Antibody Fv designs against a Chitinophagaceae LuxR family transcriptional regulator

Target, a LuxR family transcriptional regulator from Chitinophagaceae: MQTTATNRIETSLSSLSPREVEILYWIAEGKGSKEIAATLHLSVHTVQKHTKNIYRKLDVHNKIEALNKTKWLIASLYRNRN

Starting Fv, with heavy (H:) and light (L:) chains each numbered sequentially: VH: QVQLQESGPGLVKPSETLSLTCTVSGGSIRGRPWTWIRQPPGKGLEWIGYILAEEYAVYNPSLKSRVTISVDTSKSQFSLKLSSVTAADTAVYYCATNTDPRSPYGGPMDVWGHGTTVTVSS VL: DIQMTQSPSSVSASVGDRVTITCRASQGIDSELAWYQQKPGKAPKLLIYAASRLQSGVPSRFSGSGSGTDFTLTISSLQPEDFATYYCQQAYSYPLTFGQGTKVEIK

Predicted complex (target, then binder):
């Protein structure tokens, strides 16, 4: 199940935009909105809006819940980035 | 400099599976979003889907039941399979990726292959 | 799905003219919009990303503006090599979608 889950599209995860996946990655790195904005050359407002959209799409209320729900995706991104 | 080249049969019979390969050169296939886009003759562009980190694939819902994108890192290739084709699947097929190191997942598609024409005909 | 609608469908203009192409999204997409140029028989080429950021190597006569639902690509002084079809593309949500294209013809 976990191996197939890393190659499968869930409806809630497939609704995340490329930018939202990227912001989720940096949230997992422990960056705050200001740091993420600087890293991605986005405004802080845009990062915060994406973060709220991520939480809404995943049906979670905070960073810890979001990371727990997506830990296999985050682990996959870590393997391929560093 | 990352370069992409599509390859595969130019003619596919209705109901069969269209199978294309994109060969990646001039850079690593790892860690990039690998995207397929198509363009029917004389028409606009349609996003098919992409695969990221070899494992995270997202497909256009209009094609989702028929499409698979995969990566073979040992060959520096990623592929498209589209099953049960009809004449509506006739198009030029492009592979593309994002190479911006500061925004590798959400950045724009700044590198494209040359395109390969696929015709679905009896 | 987010529908992207471009205007006009085509435009004929003279070298040196200012050309403006618009793109409207069916819902708000913040600034998650790219512009591409496509010449016959060639792959699309990225011009503008994040609504207003110029891609490296693209001439400064190209510029983009807008946010939310209304976006504009401007060519400040049209050159003969700018004959092409231009597409906008939203990257706000899946499926990623393109406008239907605007063909720019040189008089």
């Amino acid at each position: 199940m976990q191996t197939t889950a890393t190659n499968r599209i869930e409806t809630s995860l497939s609704s995340l935009s490329p930018r939202e996946v990227e912001i989720l990655y940096w949230i997992a790195e422990g960056k705050g909105s200001k740091e993420i904005a600087a890293t991605l050359h986005l405004s802080v407002h845009t990062v915060q809006k994406h973060t709220k959209n991520i939480y809404r799409k995943l049906d979670v209320h905070n960073k810890i819940e979001a990371l727990n729900k997506t830990k296999w995706l985050i682990a996959s991104l870590y393997r391929n980035r560093n | 400099q990352v370069q992409l080249q599509e390859s595969g049969p130019g003619l596919v019979k209705p109901s069969e599976t269209l199978s294309l390969t994109c060969t990646v050169s001039g850079g690593s296939i790892r860690g990039r979003p690998w995207t397929w886009i198509r363009q029917p003759p004389g028409k606009g562009l349609e996003w098919i889907g992409y695969i990221l980190a070899e494992e995270y694939a997202v497909y256009n819902p209009s094609l989702k039941s028929r499409v698979t994108i995969s990566v073979d890192t040992s060959k520096s290739q990623f592929s498209l399979k589209l099953s049960s084709v009809t004449a509506a699947d006739t198009a030029v097929y492009y592979c593309a990726t994002n190479t911006d190191p500061r925004s590798p997942y959400g950045g724009p598609m700044d590198v494209w292959g040359h395109g390969t024409t696929v015709t679905v005909s009896s | 799905d987010i529908q992207m609608t471009q205007s006009p469908s085509s435009v004929s203009a003279s070298v040196g003219d200012r050309v403006t192409i618009t793109c409207r999204a069916s819902q708000g997409i913040d600034s998650e919009l790219a512009w591409y140029q496509q010449k016959p028989g060639k792959a699309p080429k990225l011009l503008i990303y994040a609504a207003s950021r110029l891609q490296s190597g693209v001439p400064s006569r190209f510029s983009g503006s807008g946010s939310g639902t209304d976006f504009t690509l401007t060519i400040s002084s049209l050159q003969p090599e700018d004959f092409a079809t231009y597409y906008c593309q939203q990257a706000y949500s899946y499926p990623l979608t393109f406008g239907q294209g605007t063909k720019v013809e040189i008089k």

All structures, and all judgments of whether binding rises, falls or holds, are computed rather than measured.

1. H:Gly31Leu + L:Glu32Met + L:Tyr94Leu. H:Gly31 grazes Asn80 (unprefixed residues are the target's). L:Glu32 forms a salt bridge with Arg19 and a hydrogen bond with His50, while L:Tyr94 rests on Leu16 and Ser17. In our computational screen, the combination is predicted to weaken binding greatly. No reliable pose emerges. Losing the charge pair is one plausible cause, and the starting Fv remains the current lead.

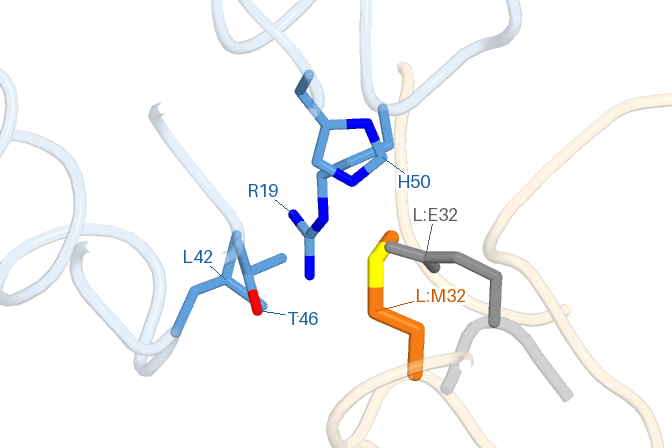
L:Glu32Met with target Arg19, Leu42, Thr46 and His50, showing the old side chain in gray, the new in orange and target residues in blue. Throughout, dashed lines are the polar contacts of just the one model drawn; some don't hold up in repeat predictions, and the text doesn't count them.

2. L:Tyr94Leu alone replaces the CDR-L3 ring lying on Leu16 and Ser17. Here's the takeaway: predicted binding improves greatly, and this becomes the current lead. The leucine sits against Ser15 and Ser17. H:Tyr50 gains a hydrogen bond to the Leu16 backbone and H:Val58 reaches Ser15, although H:Tyr56 loses its bond to Leu13. A smaller side chain probably lets this target loop settle against both chains. Design 1's failure therefore appears to involve its other substitutions.

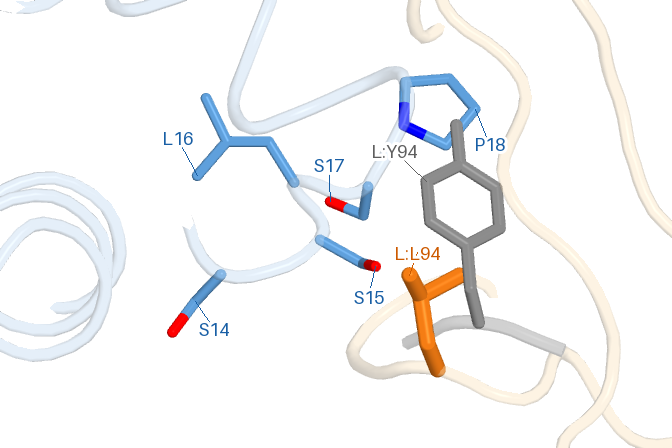
L:Tyr94Leu beside the target stretch from Ser14 to Pro18.

3. H:Pro104Ile changes a CDR-H3 residue that only brushes Glu22 and Arg81. On the matter of this substitution, predicted binding suffers, so it is dropped. Isoleucine leans on Arg81 and makes a backbone hydrogen bond to Glu22, while H:Val58 leaves Ser15. Proline may be valuable for restraining the loop, a role that added contacts cannot replace.

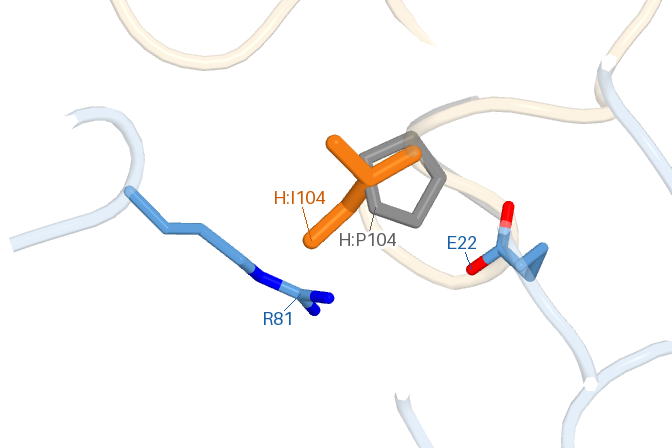
H:Pro104Ile with target Glu22 and Arg81.

4. H:Pro104Phe puts an aromatic ring at the same lightly engaged position. Adding it to the binder should make binding weaker, and the proline stays. Phenylalanine reaches Tyr25, Trp26 and Arg81 and bonds to Glu22 through its backbone, but neighboring H:Tyr105 loses Tyr25. Both replacements touch more of the target and fare worse, which supports a structural role for proline.

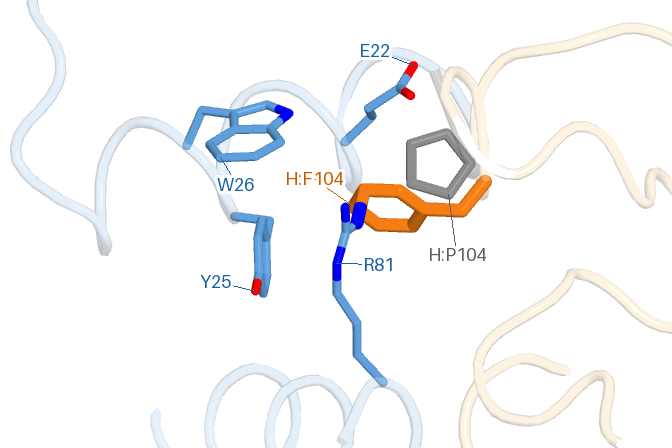
H:Pro104Phe with target Glu22, Tyr25, Trp26 and Arg81.

5. H:Gly107Ala adds a methyl group to a CDR-H3 glycine that skims Arg19 and Glu22. The screen predicts much weaker binding, and glycine is retained. Alanine finds no stable partner, and H:Val58 loses Ser15. The contacts do not explain so large a penalty; the loop may need a backbone shape that glycine adopts more easily.

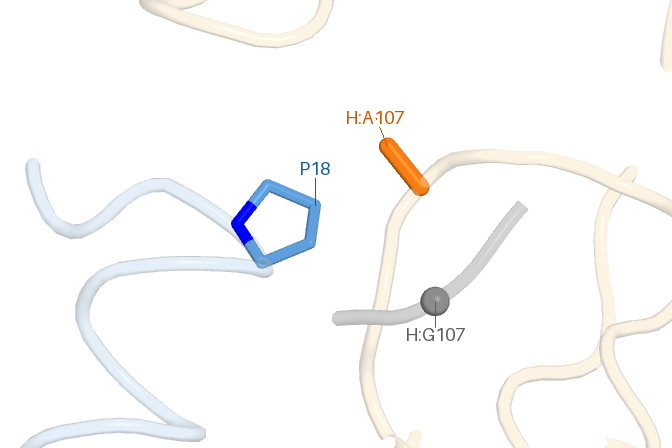
H:Gly107Ala near target Pro18, with the old binder superimposed on the new pose.

6. H:Tyr56Arg + H:Arg102Ala + L:Arg53Asn. H:Tyr56, in CDR-H2, lies against Ile9, Leu16 and Leu73 and hydrogen-bonds to the Leu16 backbone. Both arginines touch His41, H:Arg102 with a hydrogen bond. The takeaway is that predicted binding deteriorates sharply, leaving the current lead in place. The complex cannot be modelled with confidence. Placing a charge on a hydrophobic patch and shortening both partners of His41 could each contribute.

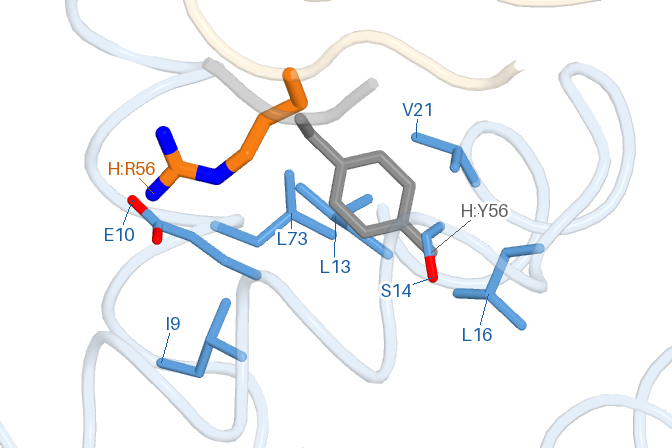
H:Tyr56Arg with target residues including Ile9, Leu16, Val21 and Leu73.

7. H:Leu52Tyr + H:Tyr56Ala + H:Tyr105His. H:Leu52 covers Val21 and Leu77, and H:Tyr56 covers Ile9, Leu16 and Leu73. H:Tyr105 lies on Glu22, Tyr25 and Leu77, with a backbone hydrogen bond to Glu22. As for this set, predicted binding suffers badly, and none of it is kept. No dependable pose results. All three substitutions reshape the cover over a largely nonpolar surface, so their effects cannot be separated.

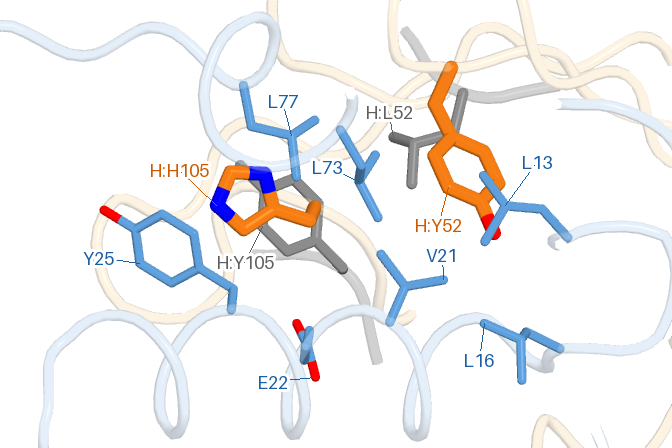
H:Tyr105His and H:Leu52Tyr with target residues including Val21, Glu22, Tyr25 and Leu77.

8. H:Arg30Pro + H:Tyr56Phe + L:Arg53Phe. H:Arg30 touches Asn80, L:Arg53 touches His41, and H:Tyr56 combines hydrophobic contact with its bond to Leu16. Adding these should make binding weaker, so the current lead stands. H:Pro30 and L:Phe53 keep the same partners, while H:Phe56 settles on Leu13, Val21 and Leu73 without the hydrogen bond. H:Val58 and L:Leu94 both lose Ser15. The missing hydroxyl may loosen the target loop, though it is not tested alone.

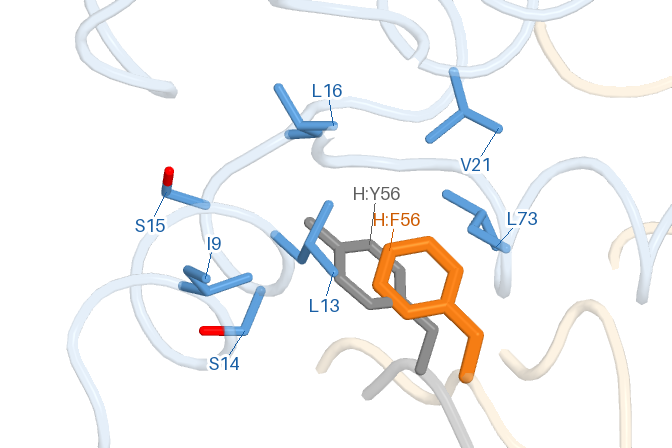
H:Tyr56Phe with target residues including Leu13, Leu16, Val21 and Leu73.

9. H:Val58Leu lengthens a CDR-H2 side chain resting on Ser15. In our screen, it is predicted to weaken binding substantially and is discarded. Leucine makes only glancing contact with Glu10, Ser14 and Leu16. The bond from H:Tyr50 to Leu16 disappears, as do the contacts of L:Leu94 with Ser15 and H:Glu55 with Trp72. The extra bulk probably displaces the target loop from its partners.

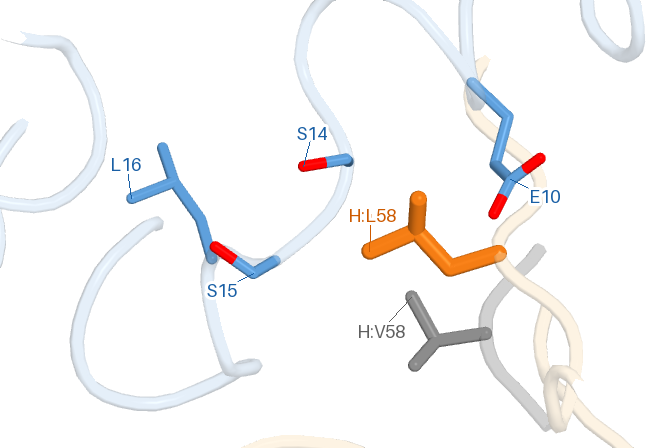
H:Val58Leu with target Glu10, Ser14, Ser15 and Leu16.

10. H:Tyr105Asn removes the CDR-H3 ring that spans Glu22, Tyr25 and Leu77. Here the takeaway is a steep fall in predicted binding, and tyrosine stays. The model finds no convincing pose. Asparagine retains the backbone that bonds to Glu22, so the likely loss is the broad side chain covering the target's helices. The histidine in design 7 may share that shortcoming.

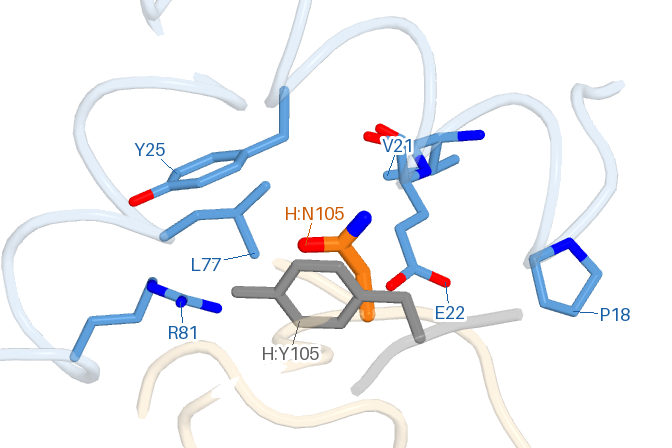
H:Tyr105Asn with target residues including Glu22, Tyr25, Leu77 and Arg81.

11. H:Gly31Lys + H:Gly106Phe + L:Asp30Asn. H:Gly31 lies at the edge of Asn80, H:Gly106 bonds to Glu22 through its backbone, and L:Asp30 touches Thr46. For this combination, predicted binding suffers severely, and the current lead is unchanged. The binder's placement becomes uncertain. Large side chains at either glycine could obstruct a close backbone approach, but neither is isolated from the loss of the aspartate's charge.

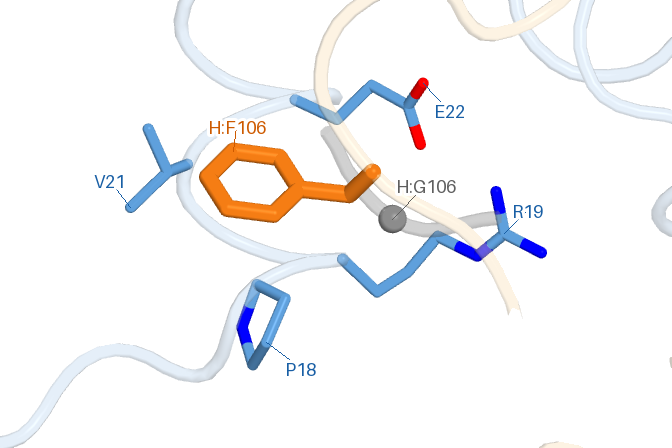
H:Gly106Phe with target Pro18, Arg19, Val21 and Glu22.

12. H:Pro101Val + H:Tyr105Phe + L:Glu32Ala. H:Pro101 brushes Arg81, H:Tyr105 spans Glu22, Tyr25 and Leu77, and L:Glu32 pairs with Arg19 and hydrogen-bonds to His50. Adding these should make binding far weaker, and they are set aside. No trustworthy pose remains. As in design 1, the acid facing Arg19 is gone, a plausible common cause. Whether phenylalanine alone could serve at H:105 is unresolved.

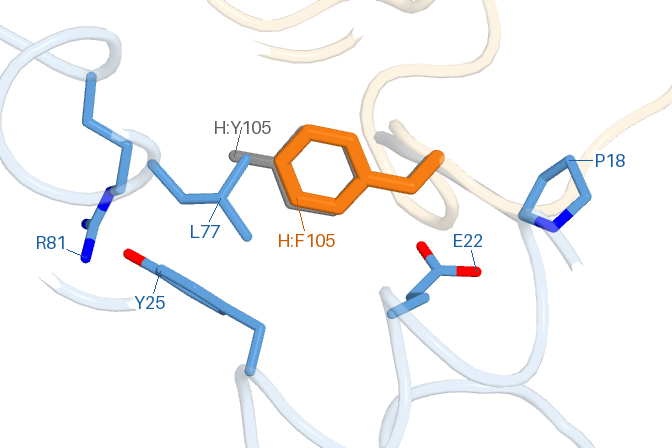
H:Tyr105Phe with target residues including Glu22, Tyr25 and Leu77.

13. L:Ser93Asp places an acid at a CDR-L3 position with no persistent target contact. Our screen predicts stronger binding, making this the current lead. Aspartate forms a salt bridge with Lys57, which apparently outweighs repulsion from nearby Glu20. Elsewhere, H:Glu55 gains a hydrogen bond to Ser76 and a salt bridge with Arg79, and L:Asp30 meets Lys49, so a small shift in pose may also help.

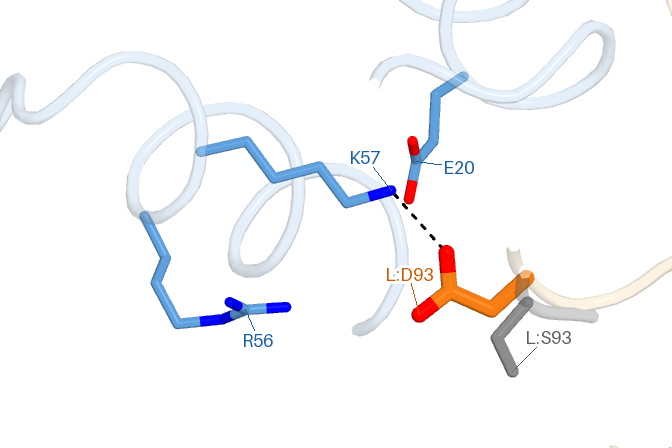
L:Ser93Asp with target Glu20, Arg56 and Lys57.

14. H:Tyr56Lys replaces a ring that now contacts Leu13, Ser14, Leu16, Val21 and Leu73 and bonds to the backbones of Leu13 and Leu16. The takeaway: predicted binding deteriorates greatly, so tyrosine is kept. Lysine forms a salt bridge with Glu10 but abandons the hydrophobic patch, and H:Ala53 loses its hold on Ser76. A charge pair seems a poor exchange for tyrosine's packing and hydrogen bonding, consistent with designs 6, 7 and 8.

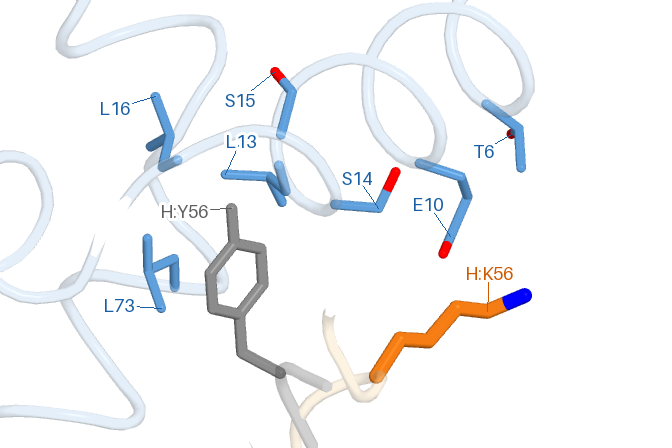
H:Tyr56Lys with target residues including Glu10, Leu13, Leu16 and Leu73.

15. H:Arg30His + H:Leu52Lys + L:Tyr92Val. H:Arg30 lightly contacts Arg79, Asn80 and Asn82, H:Leu52 covers Val21 and Leu77, and L:Tyr92 lies along Lys49 and His50. On the matter of these substitutions, predicted binding suffers heavily, and the current lead stays. The pose is too uncertain to interpret. Burying a lysine against nonpolar residues would be costly, though shrinking L:Tyr92 or changing H:Arg30 could also matter.

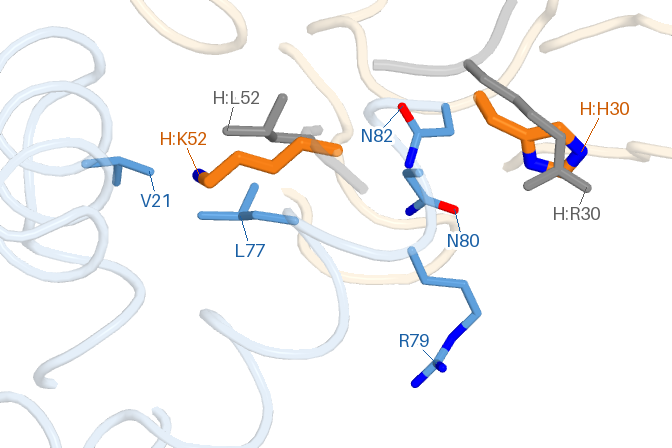
H:Leu52Lys and H:Arg30His with target Val21, Leu77, Arg79, Asn80 and Asn82.

16. H:Ala57Tyr + L:Ala50Val + L:Leu94Ile. H:Ala57 grazes Thr6 and Ser14, L:Ala50 has no lasting contact, and L:Leu94 rests on Ser15, Leu16 and Ser17. Adding these should make binding tighter, and all three enter the current lead. H:Tyr57 has no consistent partner, L:Val50 skims Arg19, Leu40, His41 and Leu42, and L:Ile94 keeps Ser15 and Ser17. H:Pro104 settles against Glu22 and L:Tyr92 bonds to Asn53, while H:Ser103 loses its bond to Arg19. The gain may reflect a better overall fit; no single substitution can be credited.

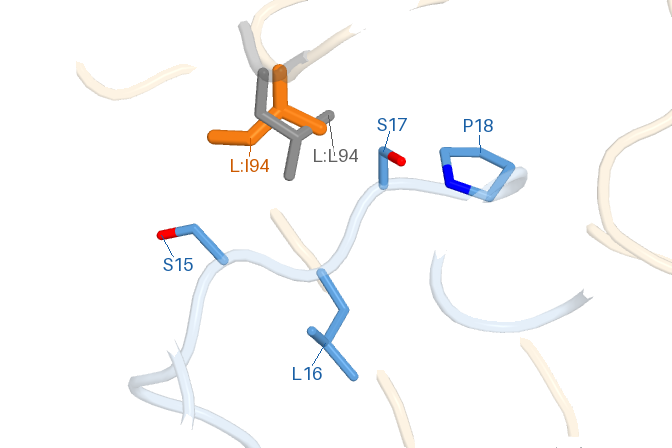
L:Leu94Ile with target Ser15, Leu16, Ser17 and Pro18.

17. L:Ile94Val trims the side chain lying on Ser15 and Ser17. In our computational screen, it is predicted to leave binding about the same, and isoleucine is retained. Valine keeps both contacts, although H:Tyr50 slips off Ser17. This position appears to accept a range of compact aliphatic side chains.

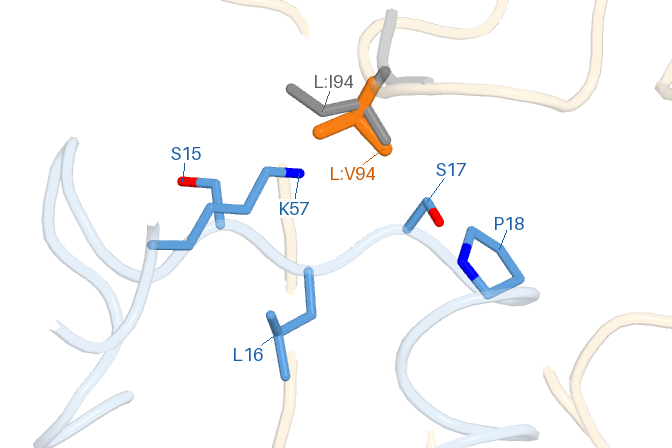
L:Ile94Val with target residues including Ser15, Ser17 and Lys57.

18. H:Tyr57Arg changes a CDR-H2 residue without a regular target partner. Here's the takeaway: predicted binding holds roughly steady, so the current lead is kept. Arginine only brushes Glu10 and Ser14. Tolerance of such different chemistry suggests a peripheral position, and that tyrosine's ring is not essential to the gain in design 16.

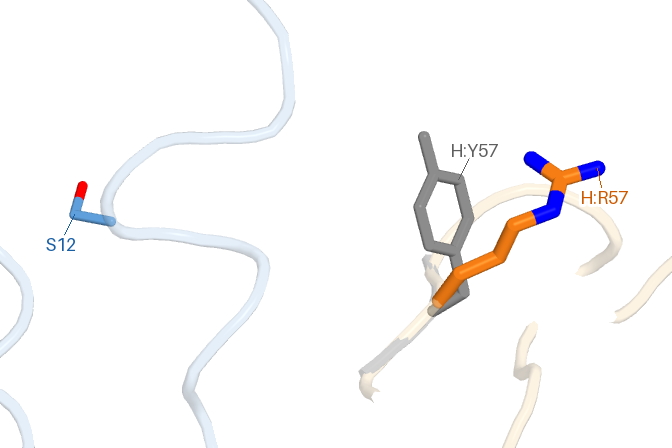
H:Tyr57Arg near target Ser12.

The best design overall is design 16, carrying H:Ala57Tyr + L:Ala50Val + L:Ser93Asp + L:Tyr94Ile relative to the start. It has a confidently modelled interface and much stronger predicted binding than the starting Fv.

Its sequence: VH: QVQLQESGPGLVKPSETLSLTCTVSGGSIRGRPWTWIRQPPGKGLEWIGYILAEEYYVYNPSLKSRVTISVDTSKSQFSLKLSSVTAADTAVYYCATNTDPRSPYGGPMDVWGHGTTVTVSS VL: DIQMTQSPSSVSASVGDRVTITCRASQGIDSELAWYQQKPGKAPKLLIYVASRLQSGVPSRFSGSGSGTDFTLTISSLQPEDFATYYCQQAYDIPLTFGQGTKVEIK

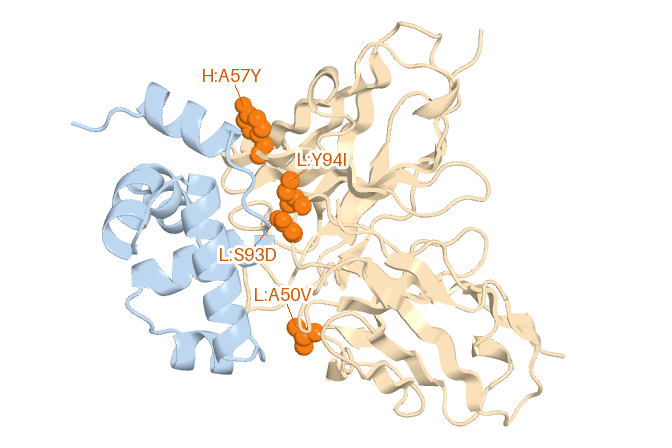
The complete final complex, with the target pale blue, the binder pale orange and side chains that differ from the start as orange spheres.

The predictions favor a binder that covers the target's hydrophobic surface at Leu16, Val21, Tyr25, Leu73 and Leu77. Tyrosines at H:56 and H:105 have the clearest support, with leucine at H:52 sharing their partners. Beside the Ser15 to Ser17 stretch, the preference is for a compact aliphatic residue at L:94 and valine at H:58, leaving H:Tyr50 and H:Tyr56 able to bond to the Leu16 backbone. CDR-H3 presents H:Ser103 and the backbones of H:Tyr105 and H:Gly106 to Glu22, and appears to need H:Pro104 and H:Gly107 for its shape.

Around this core, the models favor acids facing the target's basic residues: L:Asp93 for Lys57, L:Glu32 for Arg19, L:Asp30 for Lys49 and H:Glu55 for Arg79. Only the first is tested by itself. H:Arg102 and L:Arg53 engage His41, and L:Tyr92 lies along Lys49 and His50, but these are changed only in combinations. H:57 looks permissive. The predictions argue against charge on the hydrophobic patch, extra bulk at L:94 or H:58, and trading the proline at H:104 or the glycine at H:107 for larger side chains.